# Substitutions in a nanobody designed against a head decoration protein

The target is a bacterial head decoration protein.

Target sequence: MPVQSEQNYLGDWLKHEAESLYSRDEVVVVSGQNLATGTVVGIITASGKVTVLAPAASDGSQNAAGVLLLGVDASAADKGGVIIARHAICSDKKLVWPGGITAPQKSTAIGQLKTLGVLVREGA

Starting nanobody, numbered sequentially along the chain: QVQLQESGGGLVQAGGSLRLSCTTSGRTSSINTESWFRQAPGEEREFVGAIFRKNGKTYYADSVKGRFTISRDNAKNTFYLQMNSLKTEDTAVYYCAAFVQGSVYYEYDYDYWGQGTQVTVSS

The predicted pose of the binder on its target:
């Protein structure tokens, strides 16, 4: 019997565990940081650890990889955290961008997030 | 507004020591991290070290580790850079800086900056 023909909707069954797990990644936030919810982050290629987006870097953190779900205080040591890595819509006004980011750099980062499936919408 | 002011710069012989001070004033209650950066002529500004107010944890650039120490005097709203075993490569303008949130290593996360104080290390 096809599952689709007898269920009220596919979205209920497909979306609960897989979609929730699929949109979020468990990560390690590298020490020396205190980051707020909504911080746009990059991943350091060598370690796989998360840091604030650093548009002028060359270690991988210059590329937007997600948005920090809850604030993380990694001031004493590396800390576990969660990022929104895909399949999400974010308000531009609620994101925390790195200081000194230029309009072209922000546009690049927004495009990178869009490629991941993280859509950034202008606040209205 | 927060204001930062460095003092203690000057001329010192290689192998010597110098202590820089940075006094913070204004609405400082939200500041989480205080740090030092330096800029040599013709070079980019570089991270020297930082201290988190919350837990006293310190971070240092590899080039100064073991020679420089950051400390804080809460009563005076002042933090310090103790520089020992100074080398001619340490010659630079030293800036104190502070942020509310961000990474200690990323200079553009720093919300507040001092004017800089010159340190010159002669051979």
């Amino acid at each position: 019997m096809p599952v689709q023909s007898e269920q009220n909707y596919l979205g209920d069954w497909l979306k609960h565990e897989a979609e929730s797990l699929y949109s979020r990644d468990e990560v390690v936030v590298v020490s020396g940081q205190n980051l707020a919810t909504g911080t746009v982050v990059g991943i350091i290629t060598a370690s796989g650890k998360v840091t604030v987006l650093a548009p002028a870097a060359s270690d991988g953190s210059q590329n937007a990889a997600g948005v920090l779900l809850l604030g993380v205080d990694a001031s004493a040591a590396d800390k576990g955290g969660v990022i929104i890595a895909r399949h999400a819509i974010c308000s531009d006004k609620k994101l925390v961008w790195p200081g000194g980011i230029t309009a072209p750099q922000k546009s690049t980062a927004i495009g990178q997030l869009k490629t991941l499936g993280v859509l950034v919408r202008e606040g209205a | 507004q927060v204001q930062l002011q460095e003092s203690g710069g000057g001329l010192v012989q290689a192998g010597g020591s110098l202590r820089l001070s940075c006094t913070t004033s204004g609405r400082t209650s939200s500041i989480n991290t205080e740090s030092w950066f330096r800029q040599a002529p013709g070079e980019e500004r570089e991270f020297v070290g930082a201290i988190f107010r919350k837990n006293g944890k310190t971070y240092y650039a590899d080039s100064v580790k073991g020679r420089f120490t950051i400390s804080r005097d809460n009563a005076k709203n002042t933090f310090y850079l103790q520089m020992n075993s100074l080398k001619t490569e340490d010659t630079a303008v030293y800036y104190c800086a502070a942020f509310v949130q961000g990474s200690v290593y990323y200079e553009y996360d720093y919300d507040y900056w001092g004017q800089g104080t010159q340190v010159t290390v002669s051979s």

All structures and outcomes described here are computed predictions, not laboratory measurements.

## S103Y and Y108E

With S103Y and Y108E in CDR3, predicted affinity falls sharply relative to the starting design, which serves as the first template. In that template, S103 rests against target Q33 and Y108 against target G99. The variant cannot be placed reliably on the target, so its contacts do not show whether the added bulk at 103 or the charge at 108 is responsible.

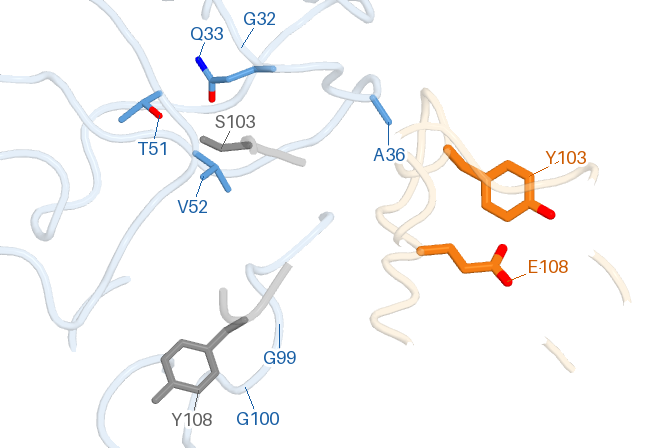
S103Y and Y108E are overlaid on the template complex near target Q33 and G99, with old side chains in gray, new ones in orange and target residues in blue. Each close-up shows one of several predicted models, with close polar atoms joined by dashes; a bond that most other predictions lack is treated as absent in the text.

## Q101T and V104A

The CDR3 pair Q101T and V104A is predicted to be severely damaging. In the template, Q101 hydrogen-bonds to the backbone of target A36, while V104 lies against target G32 and forms a main-chain hydrogen bond with it. Both substitutions shorten a side chain, which may cost reach or packing, but no dependable complex emerges to separate their effects.

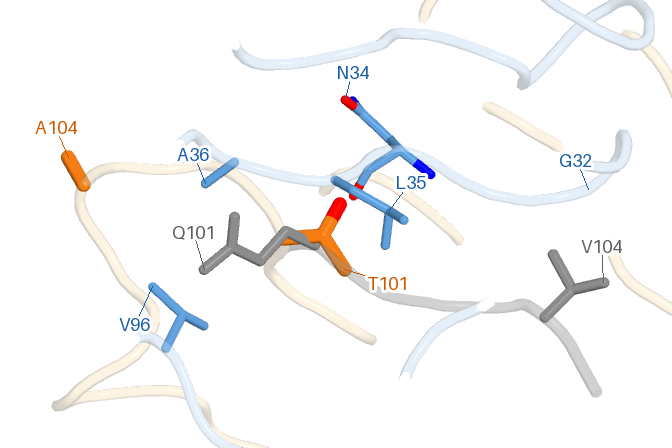
Q101T and V104A are superimposed on the template complex beside target G32 and A36.

## V104Y

V104Y alone is far inferior by the score. The binding mode becomes uncertain, although tyrosine could in principle keep the main-chain bond to target G32. A large aromatic ring may not fit where the compact valine sits.

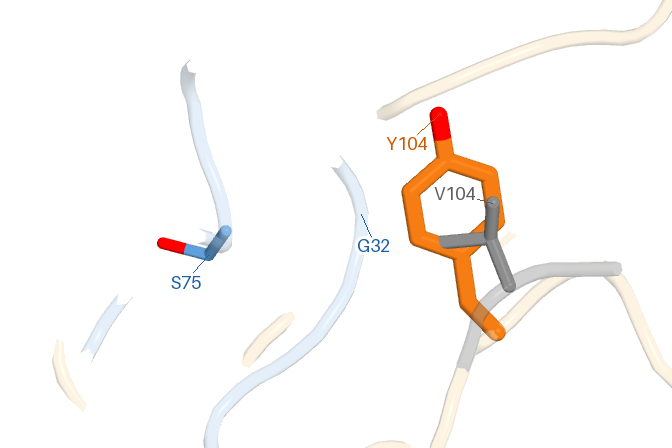
V104Y is shown with target G32 and S75.

## Y108E and D109T

Combining Y108E with D109T in CDR3 makes predicted affinity rise sharply. Whereas Y108 leans on target G99, E108 lies along target A54, P55 and A56, hydrogen-bonds to the A56 backbone and pairs its main chain with that of target G100. D109 only grazes target V52, P98 and G99, but T109 settles against V52 and P98. Binder Q101 also gains contact with target V96, and binder Y106 with target T51 and A57.

A carboxylate suits exposed backbone amides, and removing a charge beside valine and proline plausibly helps packing, though neither effect is isolated here. This variant becomes the template.

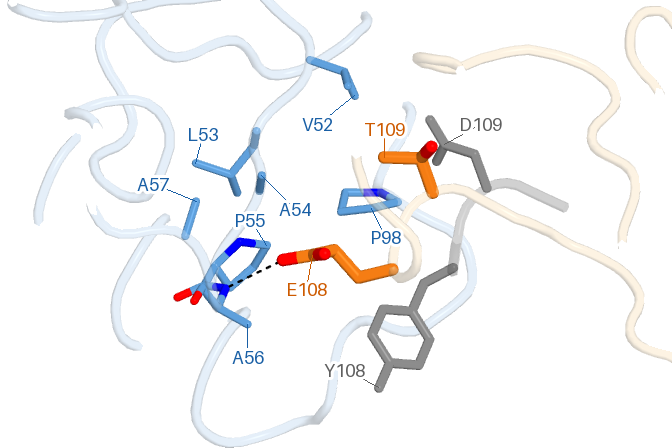
Y108E and D109T appear beside target V52, A54, P55, A56 and P98.

## V104T

The V104T variant is predicted to bind much more weakly than the new template. Threonine nearly matches valine in shape but replaces a methyl group with a hydroxyl at the position facing target G32. The variant has no well-defined placement, which suggests that nonpolar character matters here as well as size.

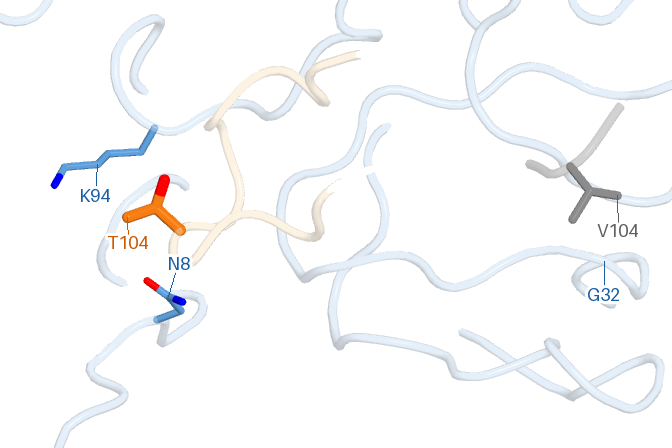
V104T is overlaid on the template complex with target N8, G32 and K94.

## F52N and E108Y

The modelled interface deteriorates greatly with F52N in CDR2 and E108Y in CDR3. The substitutions remove the ring that covers target G32, Q33 and S75 and the glutamate that bonds to the backbone of target A56. Either loss could matter, and the resulting complex is too uncertain to distinguish them.

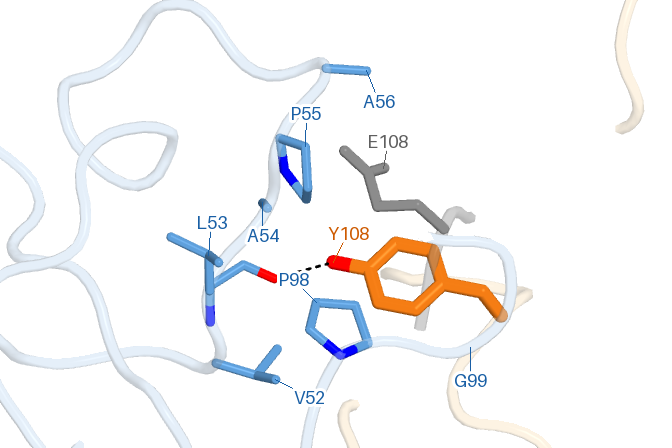
E108Y is shown among target A54, P55, A56 and G99.

## G102S

G102S in CDR3 causes a steep fall in predicted affinity. G102 makes a main-chain hydrogen bond with target N34, whereas the serine variant finds no reliable position on the target. This close approach may leave no room for a side chain, or may need a backbone conformation that favors glycine.

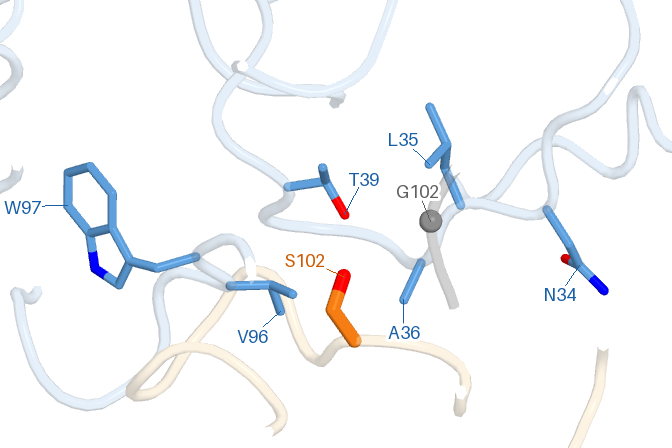
G102S is superimposed on the template complex near target N34, L35 and A36.

## T109V and D111S

Together, the CDR3 substitutions T109V and D111S are predicted to be highly damaging. In the template, T109 contacts target V52 and P98, and D111 only brushes target G99. Valine would seem compatible with that nonpolar surface, yet the binding mode is unresolved, and the template's contacts do not explain the loss.

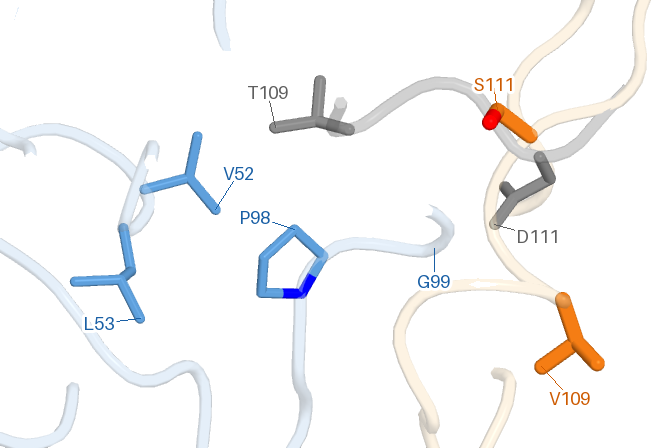
T109V and D111S are overlaid on the template complex beside target V52, P98 and G99.

## K54I and Y59L

K54I and Y59L in CDR2 are predicted to be tolerated, leaving the score about level. I54 gives up the lysine's salt bridge to target D73 and makes no persistent contact. Y59 lies against target S31, G32 and S75 and hydrogen-bonds to the G32 and S75 backbones, whereas L59 merely skims G32, S75 and A76.

Neighboring residues may compensate: binder K57 takes over the salt bridge to D73, binder N55 hydrogen-bonds to the same aspartate, and binder F52 reaches target N34. In CDR3, however, the main-chain bonds from G102 to target N34 and from E108 to target G100 disappear, as does the contact of T109 with target V52. The substitutions are not carried forward.

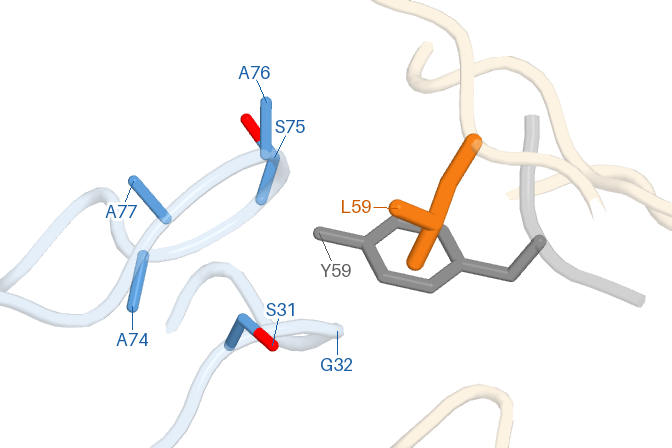
Y59L is shown with target S31, G32, S75 and A76.

## Y106W

With Y106W in CDR3, the modelled interface deteriorates markedly. Y106 sits against target T51, A54 and A57 and hydrogen-bonds to target D59. W106 still touches A54, A57 and D59, but its hydrogen bond goes to T51. Meanwhile, binder E108 loses its packing with target A54 and P55, and binder T109 with target V52, suggesting that the larger ring displaces the neighboring stretch of CDR3.

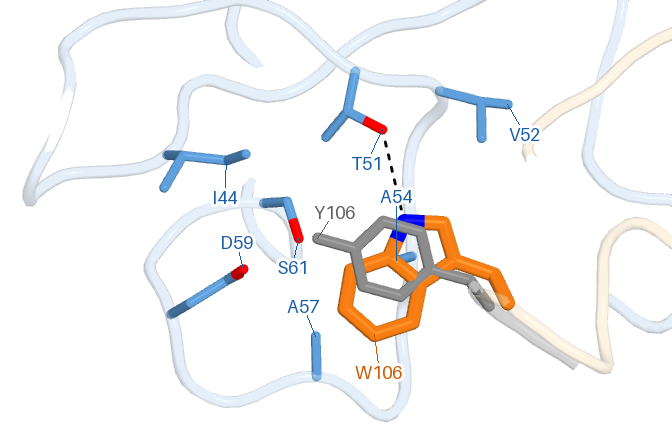
Y106W appears among target T51, A54, A57 and D59.

## T109W

The T109W variant is predicted to bind more tightly. Threonine reaches only target V52 and P98, whereas tryptophan keeps both, extends to target T39, V96 and W97, and hydrogen-bonds to the backbone of target L53. The indole probably suits this mostly nonpolar patch because it combines a broad surface with a hydrogen-bond donor. Binder S103 and Y106 also gain contact with V52, although binder Q101 leaves target V96. This variant becomes the template, carrying E108 and W109.

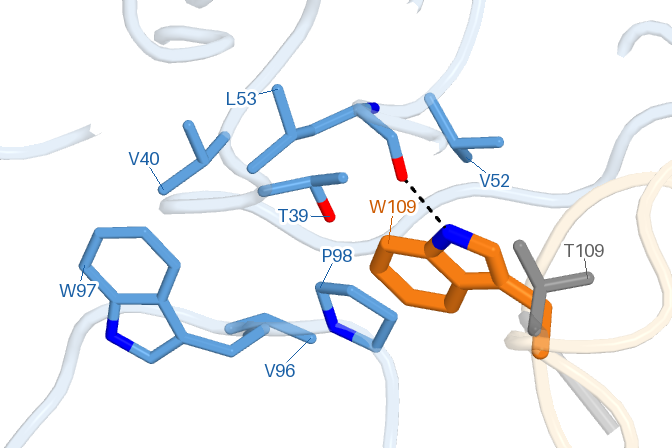
T109W is shown with target T39, V52, L53, V96, W97 and P98.

## F52Y and W109F

F52Y in CDR2 with W109F in CDR3 is far inferior to the updated template by the score. Both positions stay aromatic, but the complex is no longer predicted with confidence. Y52 adds a hydroxyl to the ring that faces target G32, Q33 and S75, and F109 lacks the indole donor available to target L53. Either change could account for the decline.

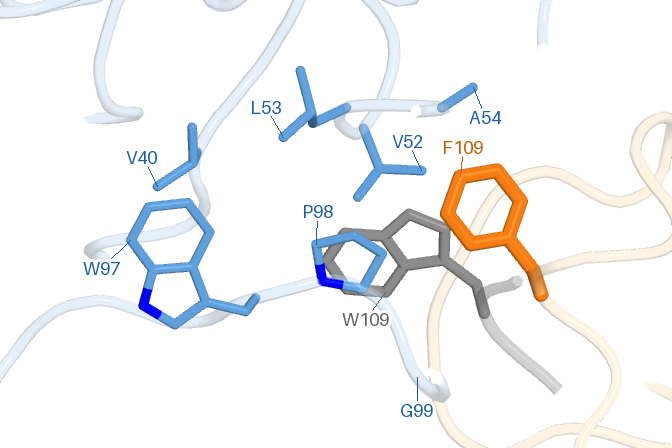
W109F appears beside target V52, L53, W97 and P98.

## S103V and W109I

Predicted affinity falls heavily when CDR3 carries S103V and W109I. Valine may crowd the place where S103 meets target Q33 and V52, and isoleucine is unlikely to span the patch covered by W109. Without a trustworthy placement of the variant, both explanations remain tentative.

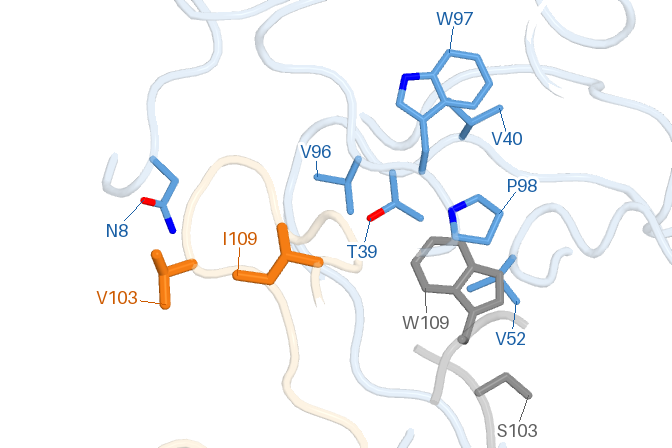
W109I and S103V are overlaid on the template complex near target T39, V52, W97 and P98.

## Q101G and E108Q

The CDR3 combination of Q101G and E108Q is predicted to be strongly damaging. Glycine removes the side chain that bonds to the backbone of target A36 and may loosen the loop. Glutamine keeps the length of E108 but loses its charge, possibly weakening the bond to the backbone of target A56. No clear binding mode remains, and the effects cannot be separated.

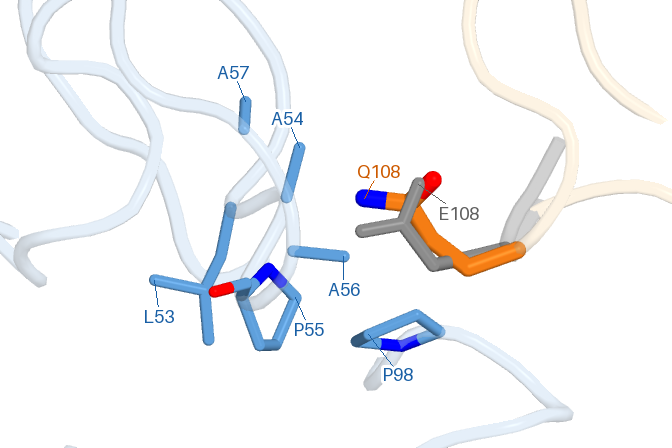
E108Q is superimposed on the template complex beside target A54, P55 and A56.

## G102N

With G102N, the nanobody is predicted to bind far more weakly. As with serine, its position on the target becomes uncertain, so the main-chain bond to target N34 cannot be confirmed. Both single substitutions support the inference that this part of CDR3 needs the small size or conformational freedom of glycine.

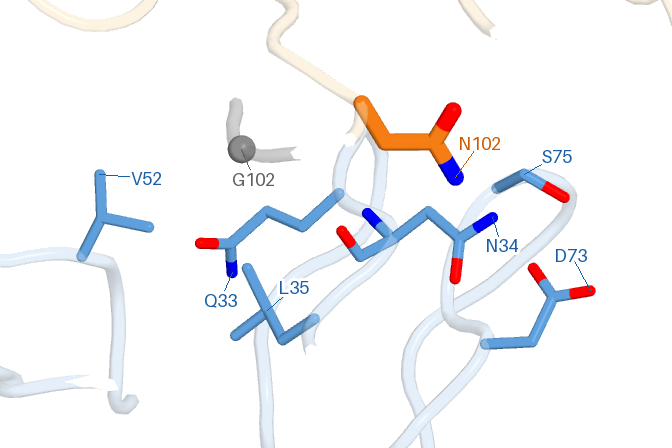
G102N is overlaid on the template complex near target Q33, N34 and L35.

## E108G and W109E

The modelled interface deteriorates severely with E108G and W109E. In the template, E108 touches target A54 and bonds to the backbones of target A56, G99 and G100, whereas G108 makes only glancing contact with G99 and G100. E109 retains target V52 and bonds to the G99 backbone but leaves the rest of the tryptophan's patch. Binder S103 also loses target V52, and binder Y106 loses target T51 and A57. Reduced coverage and a charge beside nonpolar residues may both contribute.

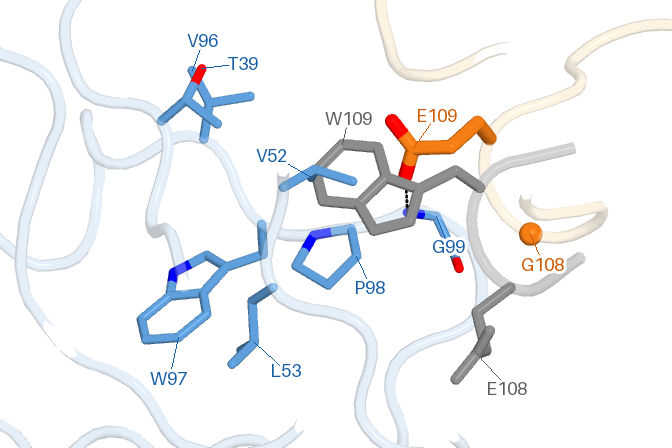
W109E and E108G are shown with target V52, W97, P98 and G99.

## K54N

K54N in CDR2 lowers predicted affinity by a wide margin. Asparagine cannot form the lysine's salt bridge to target D73, and the variant has no reliable placement. Loss of that bridge is probably not the whole explanation, since K54I is tolerated alongside Y59L on an earlier template, where binder K57 engages D73 instead.

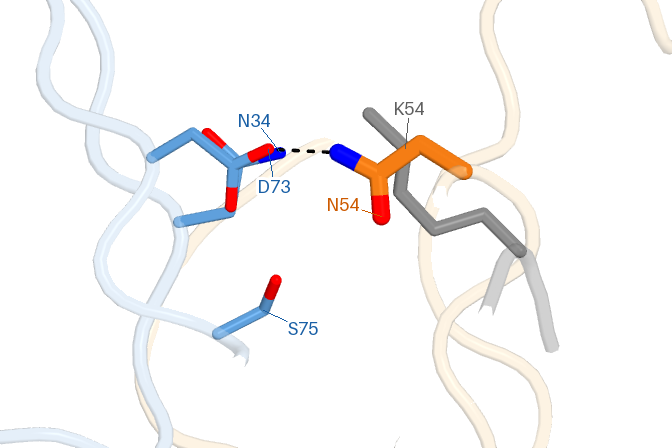
K54N appears with target N34, D73 and S75.

## Y59S

Y59S in CDR2 is greatly inferior by the score. Serine makes no lasting target contact, forfeiting the tyrosine's packing against target S31, G32 and S75 and its bonds to the backbone there. Binder F52 also loses target Q33, K54 its salt bridge to target D73, and E108 its main-chain bond to target G100. Because leucine is tolerated here together with K54I, side-chain bulk may matter more than the tyrosine hydroxyl.

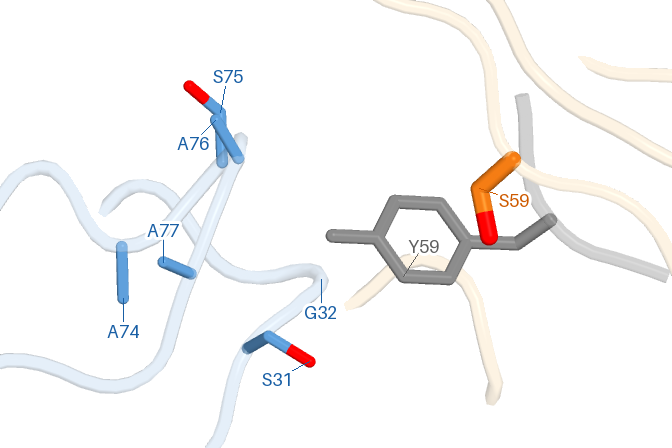
Y59S is shown beside target S31, G32 and S75.

## Y108E and D109W in the final design

The best design overall is the T109W variant, which differs from the start by Y108E and D109W. It is predicted to bind far more tightly than the starting nanobody, and its interface is modelled with confidence.

Final sequence: QVQLQESGGGLVQAGGSLRLSCTTSGRTSSINTESWFRQAPGEEREFVGAIFRKNGKTYYADSVKGRFTISRDNAKNTFYLQMNSLKTEDTAVYYCAAFVQGSVYYEEWYDYWGQGTQVTVSS

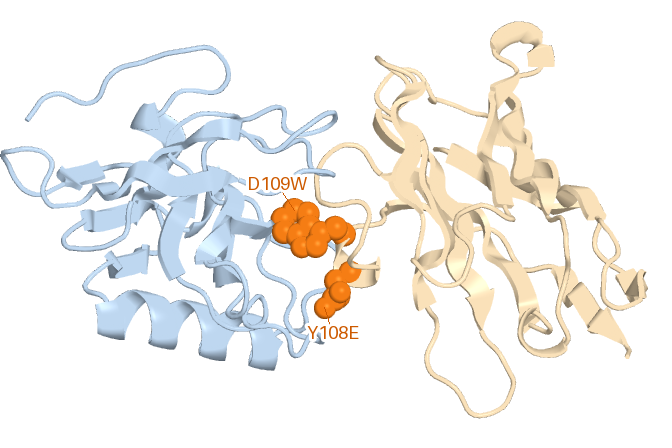
The final complex is shown with the target in pale blue, the binder in pale orange and the side chains introduced by Y108E and D109W as orange spheres.

The predictions favor a CDR3 that combines hydrogen bonds to the target backbone with coverage of a nonpolar patch. Glutamate at 108 engages the target loops around A56 and G100, and tryptophan at 109 covers target T39, V52 and V96 to P98. Earlier in the loop, single substitutions support glycine at 102 against target N34, compact and nonpolar valine at 104 against target G32, and tyrosine over tryptophan at 106. Binder Q101 and S103 are also retained, although they are varied only in pairs.

In CDR2, the predictions favor bulky side chains against target G32 and S75, supplied by F52 and Y59, and a lysine within reach of target D73. The changes to avoid are a side chain at 102, polarity or a large ring at 104, extra bulk at 106, asparagine at 54 and serine at 59. Replacing E108 or W109 is also disfavored in every pairing examined, even when the new residue is chemically similar.